# Editing a nanobody against an NTF2 family protein

An aspartate projected from a helix on the target, a nuclear transport factor 2 (NTF2) family protein from Devosia sp., placing a negative charge beside a small nonpolar patch. A glutamate on another helix flanked the same patch, and a nanobody (VHH) covered all three. Every structure here was modeled, so every effect on binding should be read as a prediction rather than a measurement.

Target sequence: MSAPLNEEAGIAAVLEGERARLRAFCSGDVALLDQLLSDELTYTHSNGMTEGKAPFLERLAAGGVRFANGKVSEASVRLLGDVAIYNGRFSLTVIAAGREAHLDSRQLSVWQRNLDGQWQQIATASSRIPPEPS

Starting nanobody: QVQLVESGGGLVQAGGSLRLSCAASGFTSSPTFMAWYRQAPGKEREWVAAIFLASGSEKYADSVKGRFTISRDNAKNTVYLQMNSLKPEDTAVYYCYVSAGRGYWGQGTQVTVSA

In silico complex, binder last:
Amino acid sequence: MSAPLNEEAGIAAVLEGERARLRAFCSGDVALLDQLLSDELTYTHSNGMTEGKAPFLERLAAGGVRFANGKVSEASVRLLGDVAIYNGRFSLTVIAAGREAHLDSRQLSVWQRNLDGQWQQIATASSRIPPEPS
Amino acid sequence: QVQLVESGGGLVQAGGSLRLSCAASGFTSSPTFMAWYRQAPGKEREWVAAIFLASGSEKYADSVKGRFTISRDNAKNTVYLQMNSLKPEDTAVYYCYVSAGRGYWGQGTQVTVSA
């Protein structure tokens, strides 16, 4: 029993997944992230640190750094069957130790449709876009 | 079938204590973490506390740090939330969440803290 692959629906699901992931990152919603992220996730942060899903969720739940004003732009998705390649840009405010900083990054991520038909992120990496000189 | 059953909610005066429990059964995958969330009327559900099974680490939202303690019974897949020094702003429905291959939610238990 298989339904025809709907390319438009898959693209929309991955685009919404990236928006939802950024919202969850900003709200600290560990359960939403748990559902969006694969147990096989490799997460490379903009500072070069790489970790799996469980250490990432544990660190986010610790609450020492907060994030706000997350936005996604310049997004594109290419489907390769049950795998999708996402390219995009995200920005957010990082709040730590009473200070604010702006993070602006380009992101490449890979999503896969699981056995339940849900798309989950299986790999991501991002690279910071340097701020303009002032 | 997976079942999460919360209990221990109720009405309590500010400064009081309650102990919530969440009995989890029916999993085919080992849990990765167990957590408590809460939702006050008209507000979004918010994370309260989590226990991560691989590391044994306990994590808390800033609003409950020092007042609430999460714990678990390893033999029974049961997670607890000891809530001390309760405040009216802690009034909410408290939900258990278990990550075990996928995410599962309990039905919720009401906690009401009167001034």

Residues are numbered sequentially along each chain, not by an antibody scheme. At the start, binder Y97 and S99, in the CDR3 loop, hydrogen-bonded to the aspartate, D34, while S55 and S57 in CDR2 bonded to the glutamate, E58. Binder F33, Y37, W47, F52 and W105 together covered target V30, A31, L57 and A61. Each trial edited the working design, meaning the best nanobody so far.

## Trial 1: G101R

The binder bearing G101R was predicted to engage the target about as tightly as the working design, which stayed unchanged. Glycine and arginine at this CDR3 position both only grazed target D39, so the added positive charge formed no steady salt bridge.

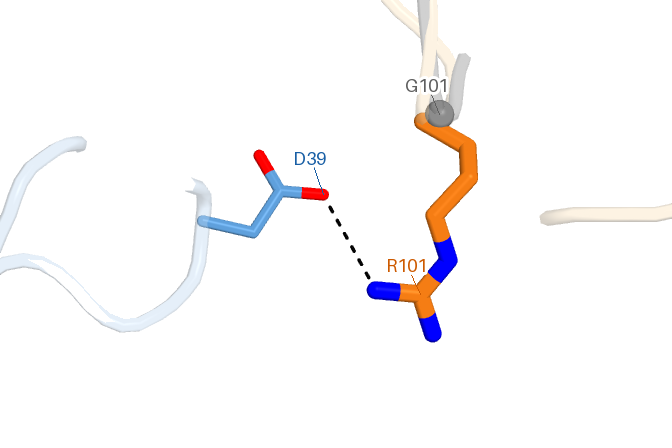
G101R near target D39, with the old side chain gray, the new one orange and the target residue blue. Only one of the repeated predictions is pictured each time, with dashes for its possible hydrogen bonds; only those that persist from model to model count as bonds in the text.

## Trial 2: T32E+F33W+Y97W

For T32E+F33W+Y97W, computed binding was far lower. In CDR1, T32 had lacked a steady partner and F33 had rested on target V30 and D34; binder Y97 had lain against target A31 and D34. The variant could not be placed reliably, perhaps because the tryptophans crowded the aspartate.

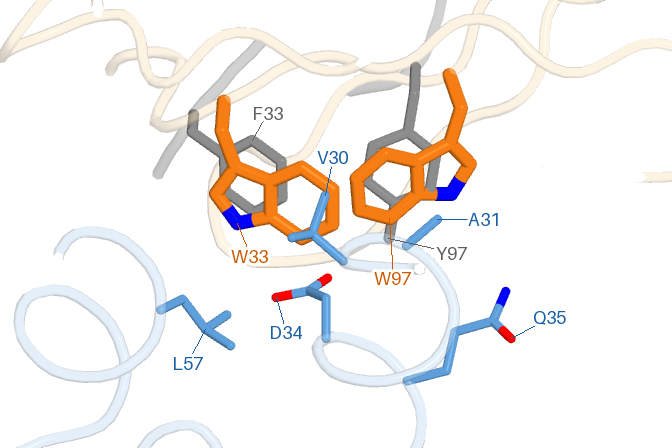
F33W+Y97W beside target V30, A31, D34, Q35 and L57.

## Trial 3: F52V+Y97F

Incorporating F52V+Y97F was expected to reduce affinity sharply. In CDR2, F52 had covered target L57, E58 and A61. Valine offered less surface there, while phenylalanine at 97 lacked the hydroxyl for bonding to target D34. No clear binding arrangement emerged, and either loss could have mattered.

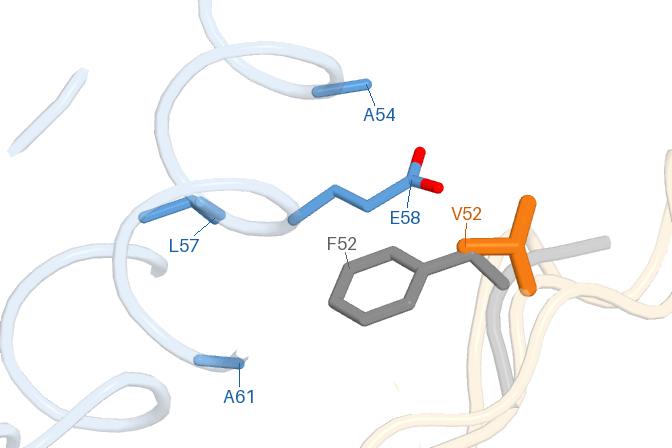
F52V, overlaid on the earlier pose, near target A54, L57, E58 and A61.

## Trial 4: F52V+Y97N

The binder bearing F52V+Y97N was predicted to hold the target less tightly than the working design. Two interface rings were gone, and its placement was uncertain. The drop was smaller than with F52V+Y97F, possibly because asparagine could still donate a hydrogen bond, though no contact confirmed this.

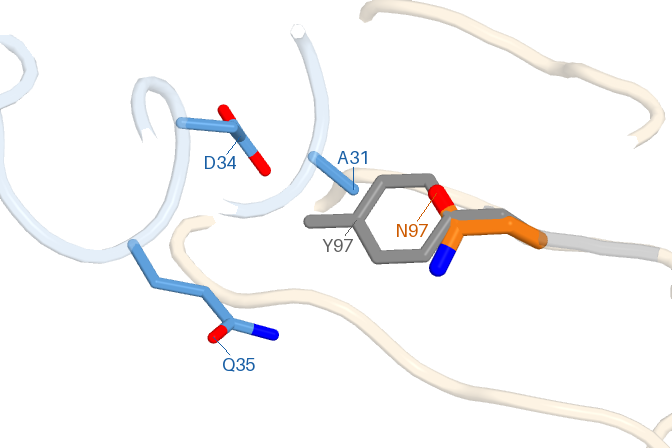
Y97N, overlaid on the earlier pose, near target A31, D34 and Q35.

## Trial 5: S57D+Y97N+G103N

For S57D+Y97N+G103N, modeled binding was much lower, with no dependable pose. Aspartate replaced a serine bonded to target E58, plausibly setting like charges against each other. However, binder Y97 was also lost, as was G103, a CDR3 residue that had skimmed target D34, so the cause remained open.

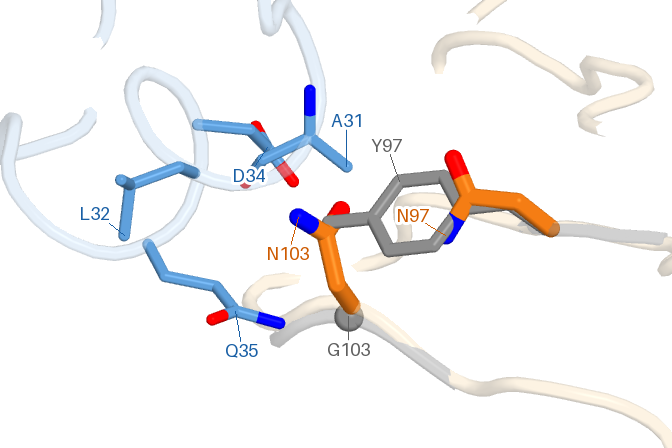
Y97N+G103N, overlaid on the earlier pose, near target A31, L32, D34 and Q35.

## Trial 6: Y97F+G103L

Incorporating Y97F+G103L greatly reduced predicted affinity and left the binder's position unresolved. Both edits made the surroundings of target D34 less polar. Enclosing a carboxylate while removing one of its hydrogen-bond donors is generally costly, which may explain the result.

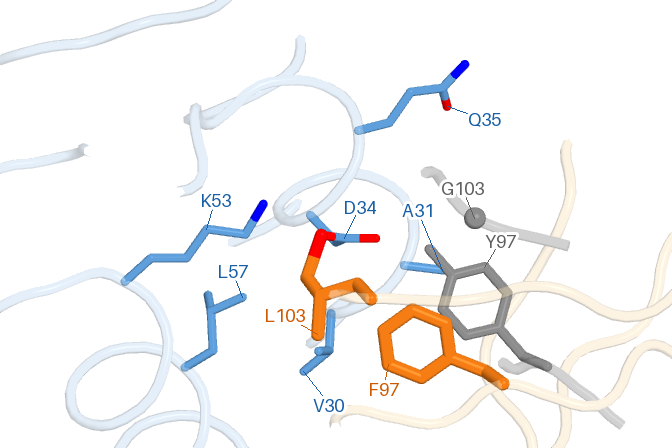
Y97F+G103L with target residues including A31, D34 and Q35.

## Trial 7: S55R+Y97I

The binder bearing S55R+Y97I was expected to engage far less tightly than the working design. The edits replaced donors to both target acids, E58 and D34, and no convincing complex formed. Arginine could in principle pair with the glutamate, but isoleucine offered the aspartate no polar group.

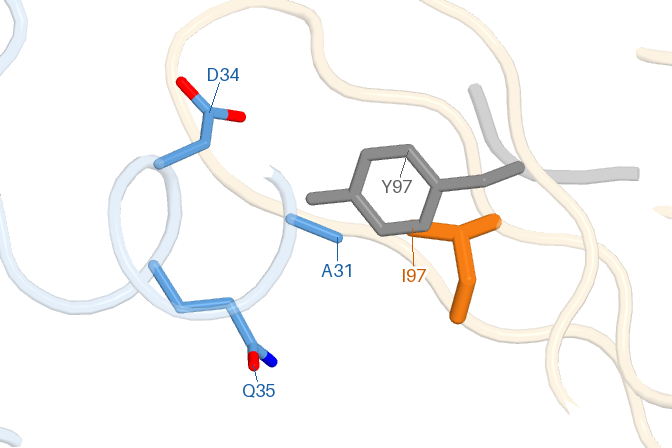
Y97I beside target A31, D34 and Q35.

## Trial 8: S55R+S57R

For S55R+S57R, predicted binding was roughly steady, and the edits were not kept. Both serine bonds to target E58 vanished: binder R55 found no lasting partner, and R57 leaned on target A62, which binder K59 released. New framework packing, by Y37 on target D29 and W47 on target G28 and D29, may have compensated.

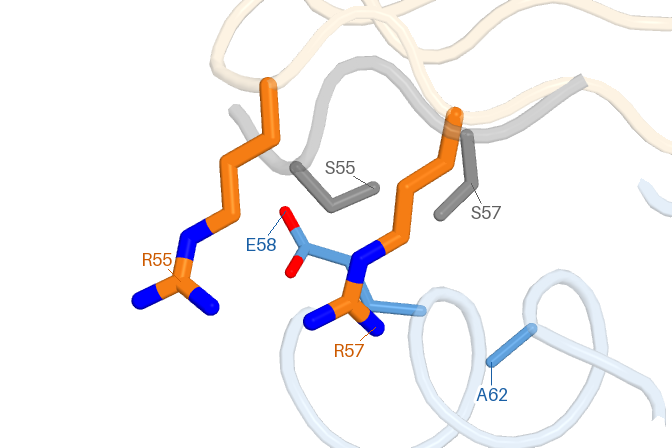
S55R+S57R near target E58 and A62, with the old binder overlaid on the new pose.

## Trial 9: F52L+K59R+S99G

Incorporating F52L+K59R+S99G cut computed affinity severely, leaving no trustworthy pose. Arginine preserved the charge of CDR2's K59, which had lain against target A61 and A62. Leucine, however, removed a flat ring, and glycine removed a hydroxyl facing target D34. Their separate effects could not be distinguished.

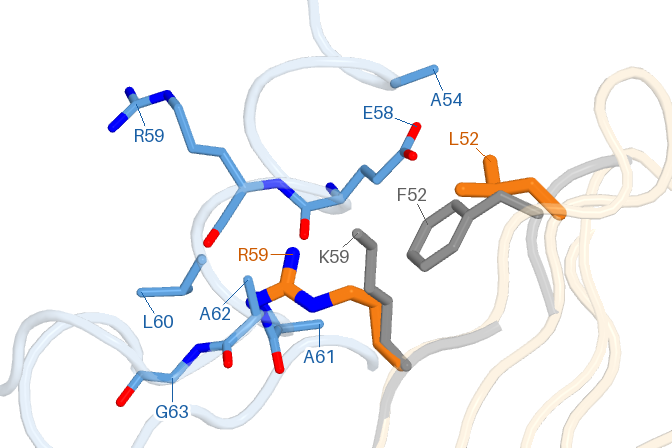
F52L+K59R, overlaid on the earlier pose, with target residues including E58, A61 and A62.

## Trial 10: Y97W

The binder bearing Y97W alone was predicted to engage far less tightly than the working design. Tyrosine had combined packing against target A31 and D34 with a hydrogen bond to D34, whereas tryptophan gave no settled arrangement. Its larger ring and differently placed donor probably fitted poorly; being aromatic was not enough.

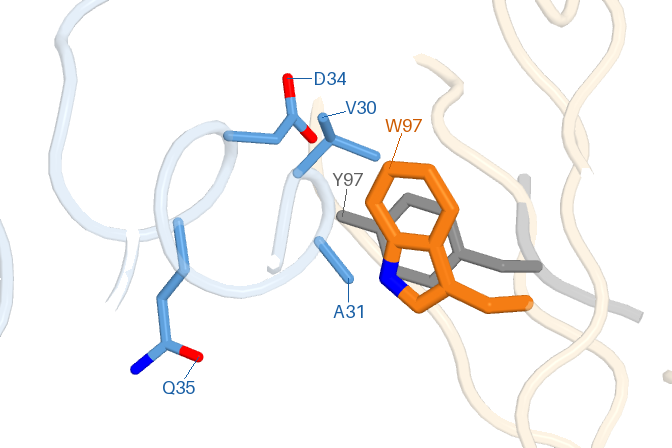
Y97W beside target V30, A31, D34 and Q35.

## Trial 11: L53I+K59Y+G101R

For L53I+K59Y+G101R, modeled binding was higher, and all three edits entered the working design. Binder Y59 retained lysine's contacts with target A61 and A62 while adding packing and a hydrogen bond to E58. Elsewhere, binder F33 reached target L57, and Y97 bonded to the backbone of target A31.

Position 53 in CDR2 had no steady contact before or after, and R101 only brushed target D39. Tyrosine's ring and hydroxyl were therefore the likeliest contributors, although K59Y was not tested alone.

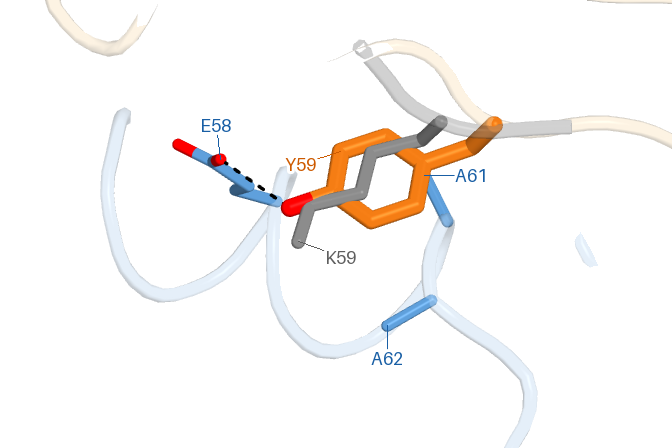
K59Y beside target E58, A61 and A62.

## Trial 12: Y59G+Y97F+S99A

Incorporating Y59G+Y97F+S99A was expected to reduce affinity. Binder G59 lost the bond to target E58 and scarcely reached A61 and A62, while binder F33 left target L57. F97 still rested on target A31, but neither it nor A99 bonded to D34. The remaining packing apparently could not make up for these losses.

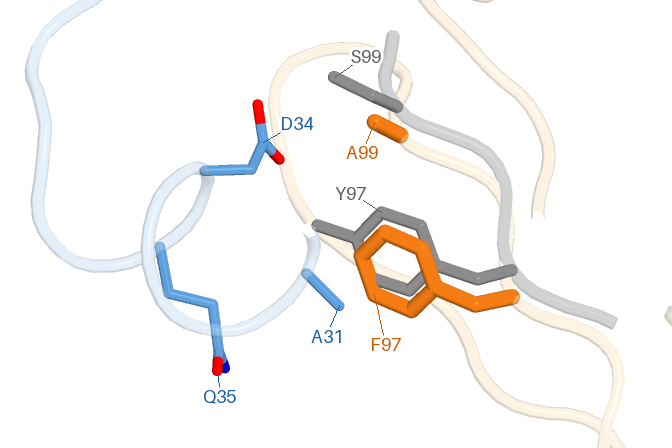
Y97F+S99A beside target A31, D34 and Q35.

## Trial 13: T32S+S55T+R101G

The binder bearing T32S+S55T+R101G was predicted to engage about as tightly as the working design and was not adopted. T55 preserved the bond to target E58, presumably through its hydroxyl, and added packing there. Position 32 lost only a glancing contact with target A54, and position 101 still grazed target D39.

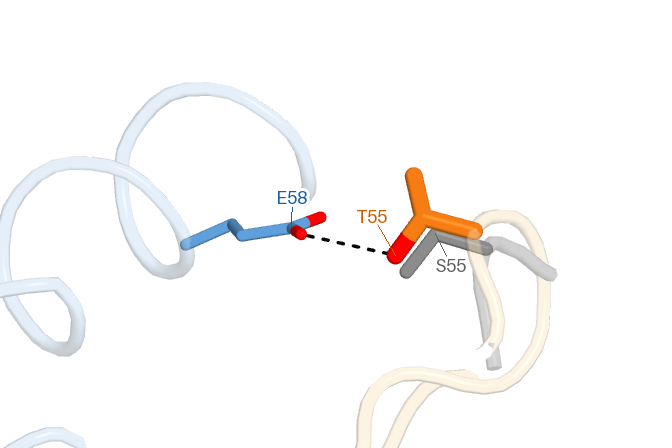
S55T beside target E58.

## Trial 14: Y59L+Y97W+R101K

For Y59L+Y97W+R101K, computed binding was far lower, and the binder had no reliable placement. Lysine conserved the charge at 101, but leucine could not reproduce Y59's bond to target E58. Y97W, already damaging alone, may have sufficed to cause the decline.

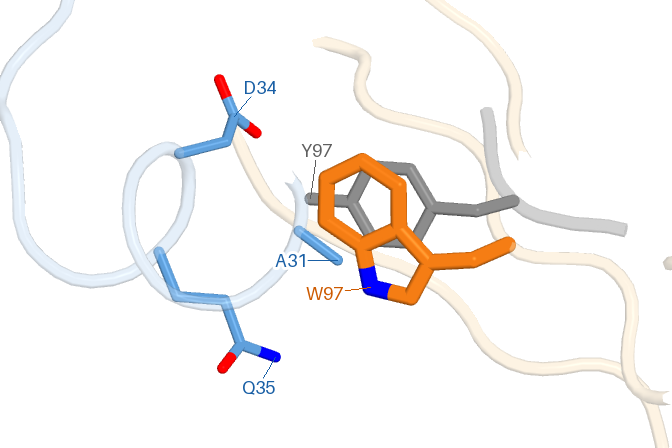
Y97W beside target A31, D34 and Q35.

## Trial 15: S55N+Y97H+R101Y

Incorporating S55N+Y97H+R101Y lowered expected affinity steeply and left the pose in doubt. Histidine, shorter than tyrosine, may have failed to span target D34 and the A31 backbone. The accompanying edits near target E58 and D39 prevented a firm attribution.

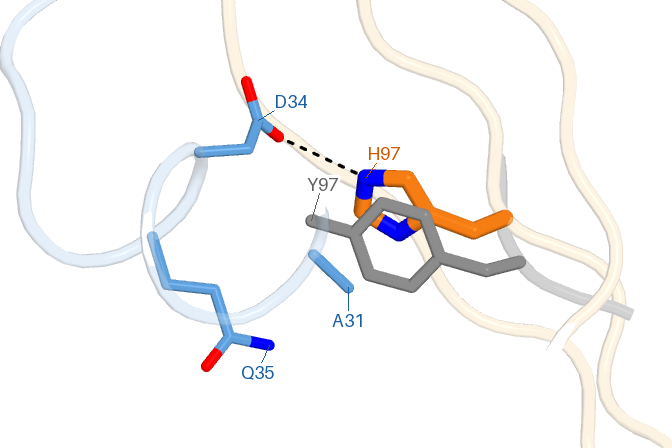
Y97H beside target A31, D34 and Q35.

## Trial 16: T32I

The binder bearing T32I was predicted to engage more tightly than the working design, and replaced it. Threonine had only brushed target A54, whereas isoleucine settled against both K53 and A54. The larger nonpolar side chain probably suited the alanine's methyl group and the lysine's hydrocarbon stem, outweighing the lost contact between binder W47 and target A61.

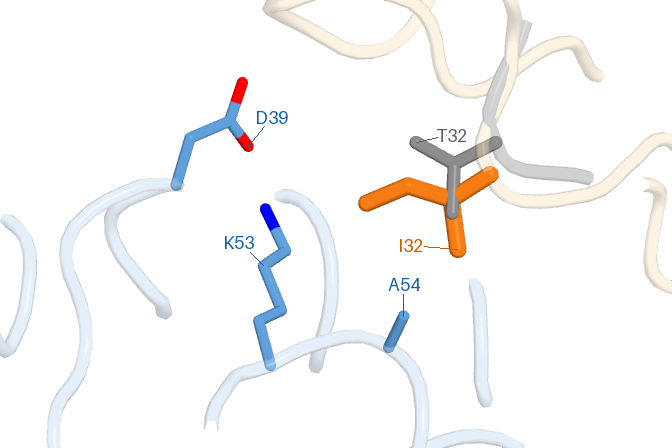
T32I beside target D39, K53 and A54.

## Trial 17: I32N+F52N

For I32N+F52N, predicted binding was higher, and both edits were carried forward. Position 32 exchanged its packing on target K53 and A54 for packing and a hydrogen bond to D34. Position 52 gave up its ring's contacts with target L57, E58 and A61 for a hydrogen bond to E58. Each acid thus gained a neutral amide partner.

The pose also shifted. Binder W47 moved onto target S27, G28 and D29, Y37 left target A31, and Y59 lost its bond to target E58. The gain may have reflected this whole rearrangement, so neither edit could be credited alone.

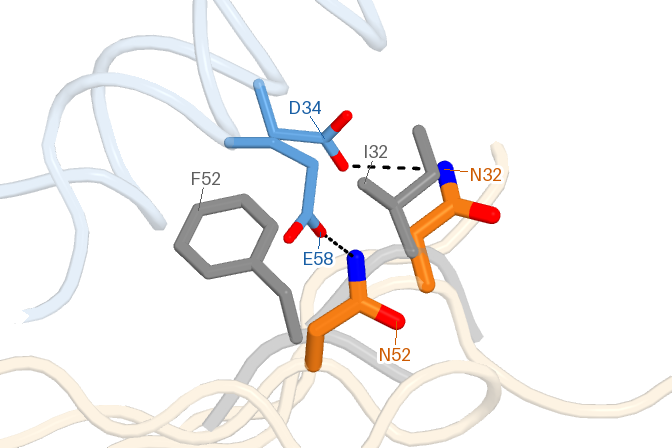
I32N+F52N near target D34 and E58, with the old binder overlaid on the new pose.

## Trial 18: A50Y+Y59R

Incorporating A50Y+Y59R was predicted to reduce affinity greatly, with no well-defined complex. In CDR2, A50 had just reached target V30, and tyrosine may have been too bulky there. Arginine also replaced Y59, which by then covered target V30, L60 and A61 and bonded to the L57 backbone. Neither edit was retained.

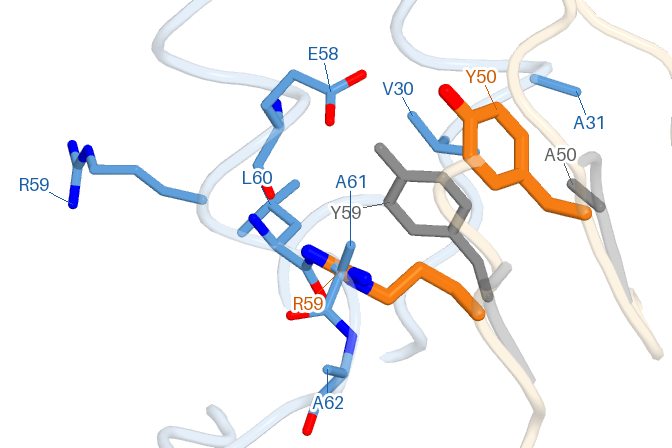
A50Y+Y59R, overlaid on the earlier pose, with target residues including V30, L60 and A61.

## The final design and the target's preferences

The best design came from trial 17. It carried T32N+F52N+L53I+K59Y+G101R relative to the start, with far better predicted binding and a confidently modeled interface.

Final nanobody: QVQLVESGGGLVQAGGSLRLSCAASGFTSSPNFMAWYRQAPGKEREWVAAINIASGSEYYADSVKGRFTISRDNAKNTVYLQMNSLKPEDTAVYYCYVSARRGYWGQGTQVTVSA

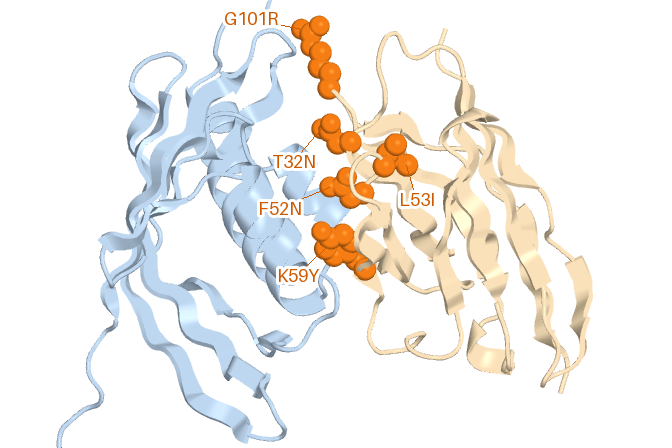
The final complex, with the target pale blue, the binder pale orange and side chains differing from the start as orange spheres.

The predictions favored small, neutral hydrogen-bond donors around the two central acids: binder N32 and S99 for target D34, and N52, S55 and S57 for target E58. Between these clusters, the rings of binder F33 and Y59 covered target V30, L57, L60 and A61, while framework Y37 and W47 met the loop around target D29. CDR3 added hydrogen bonds to target Q35, and salt bridges joined binder D62 to target R66 and binder R101 to target D116.

The predictions also favored keeping tyrosine at 97. Every variant replacing it fared worse, although all preceded the final pose, in which it only packed against target A31. Arginines at 55 and 57 brought no advantage, and combinations that removed the hydroxyl at 99, put an acid at 57 or replaced Y59 were disfavored. Overall, the modeled target preferred compact polar partners for its central acids and aromatic cover for its nonpolar patch, without extra bulk at 97.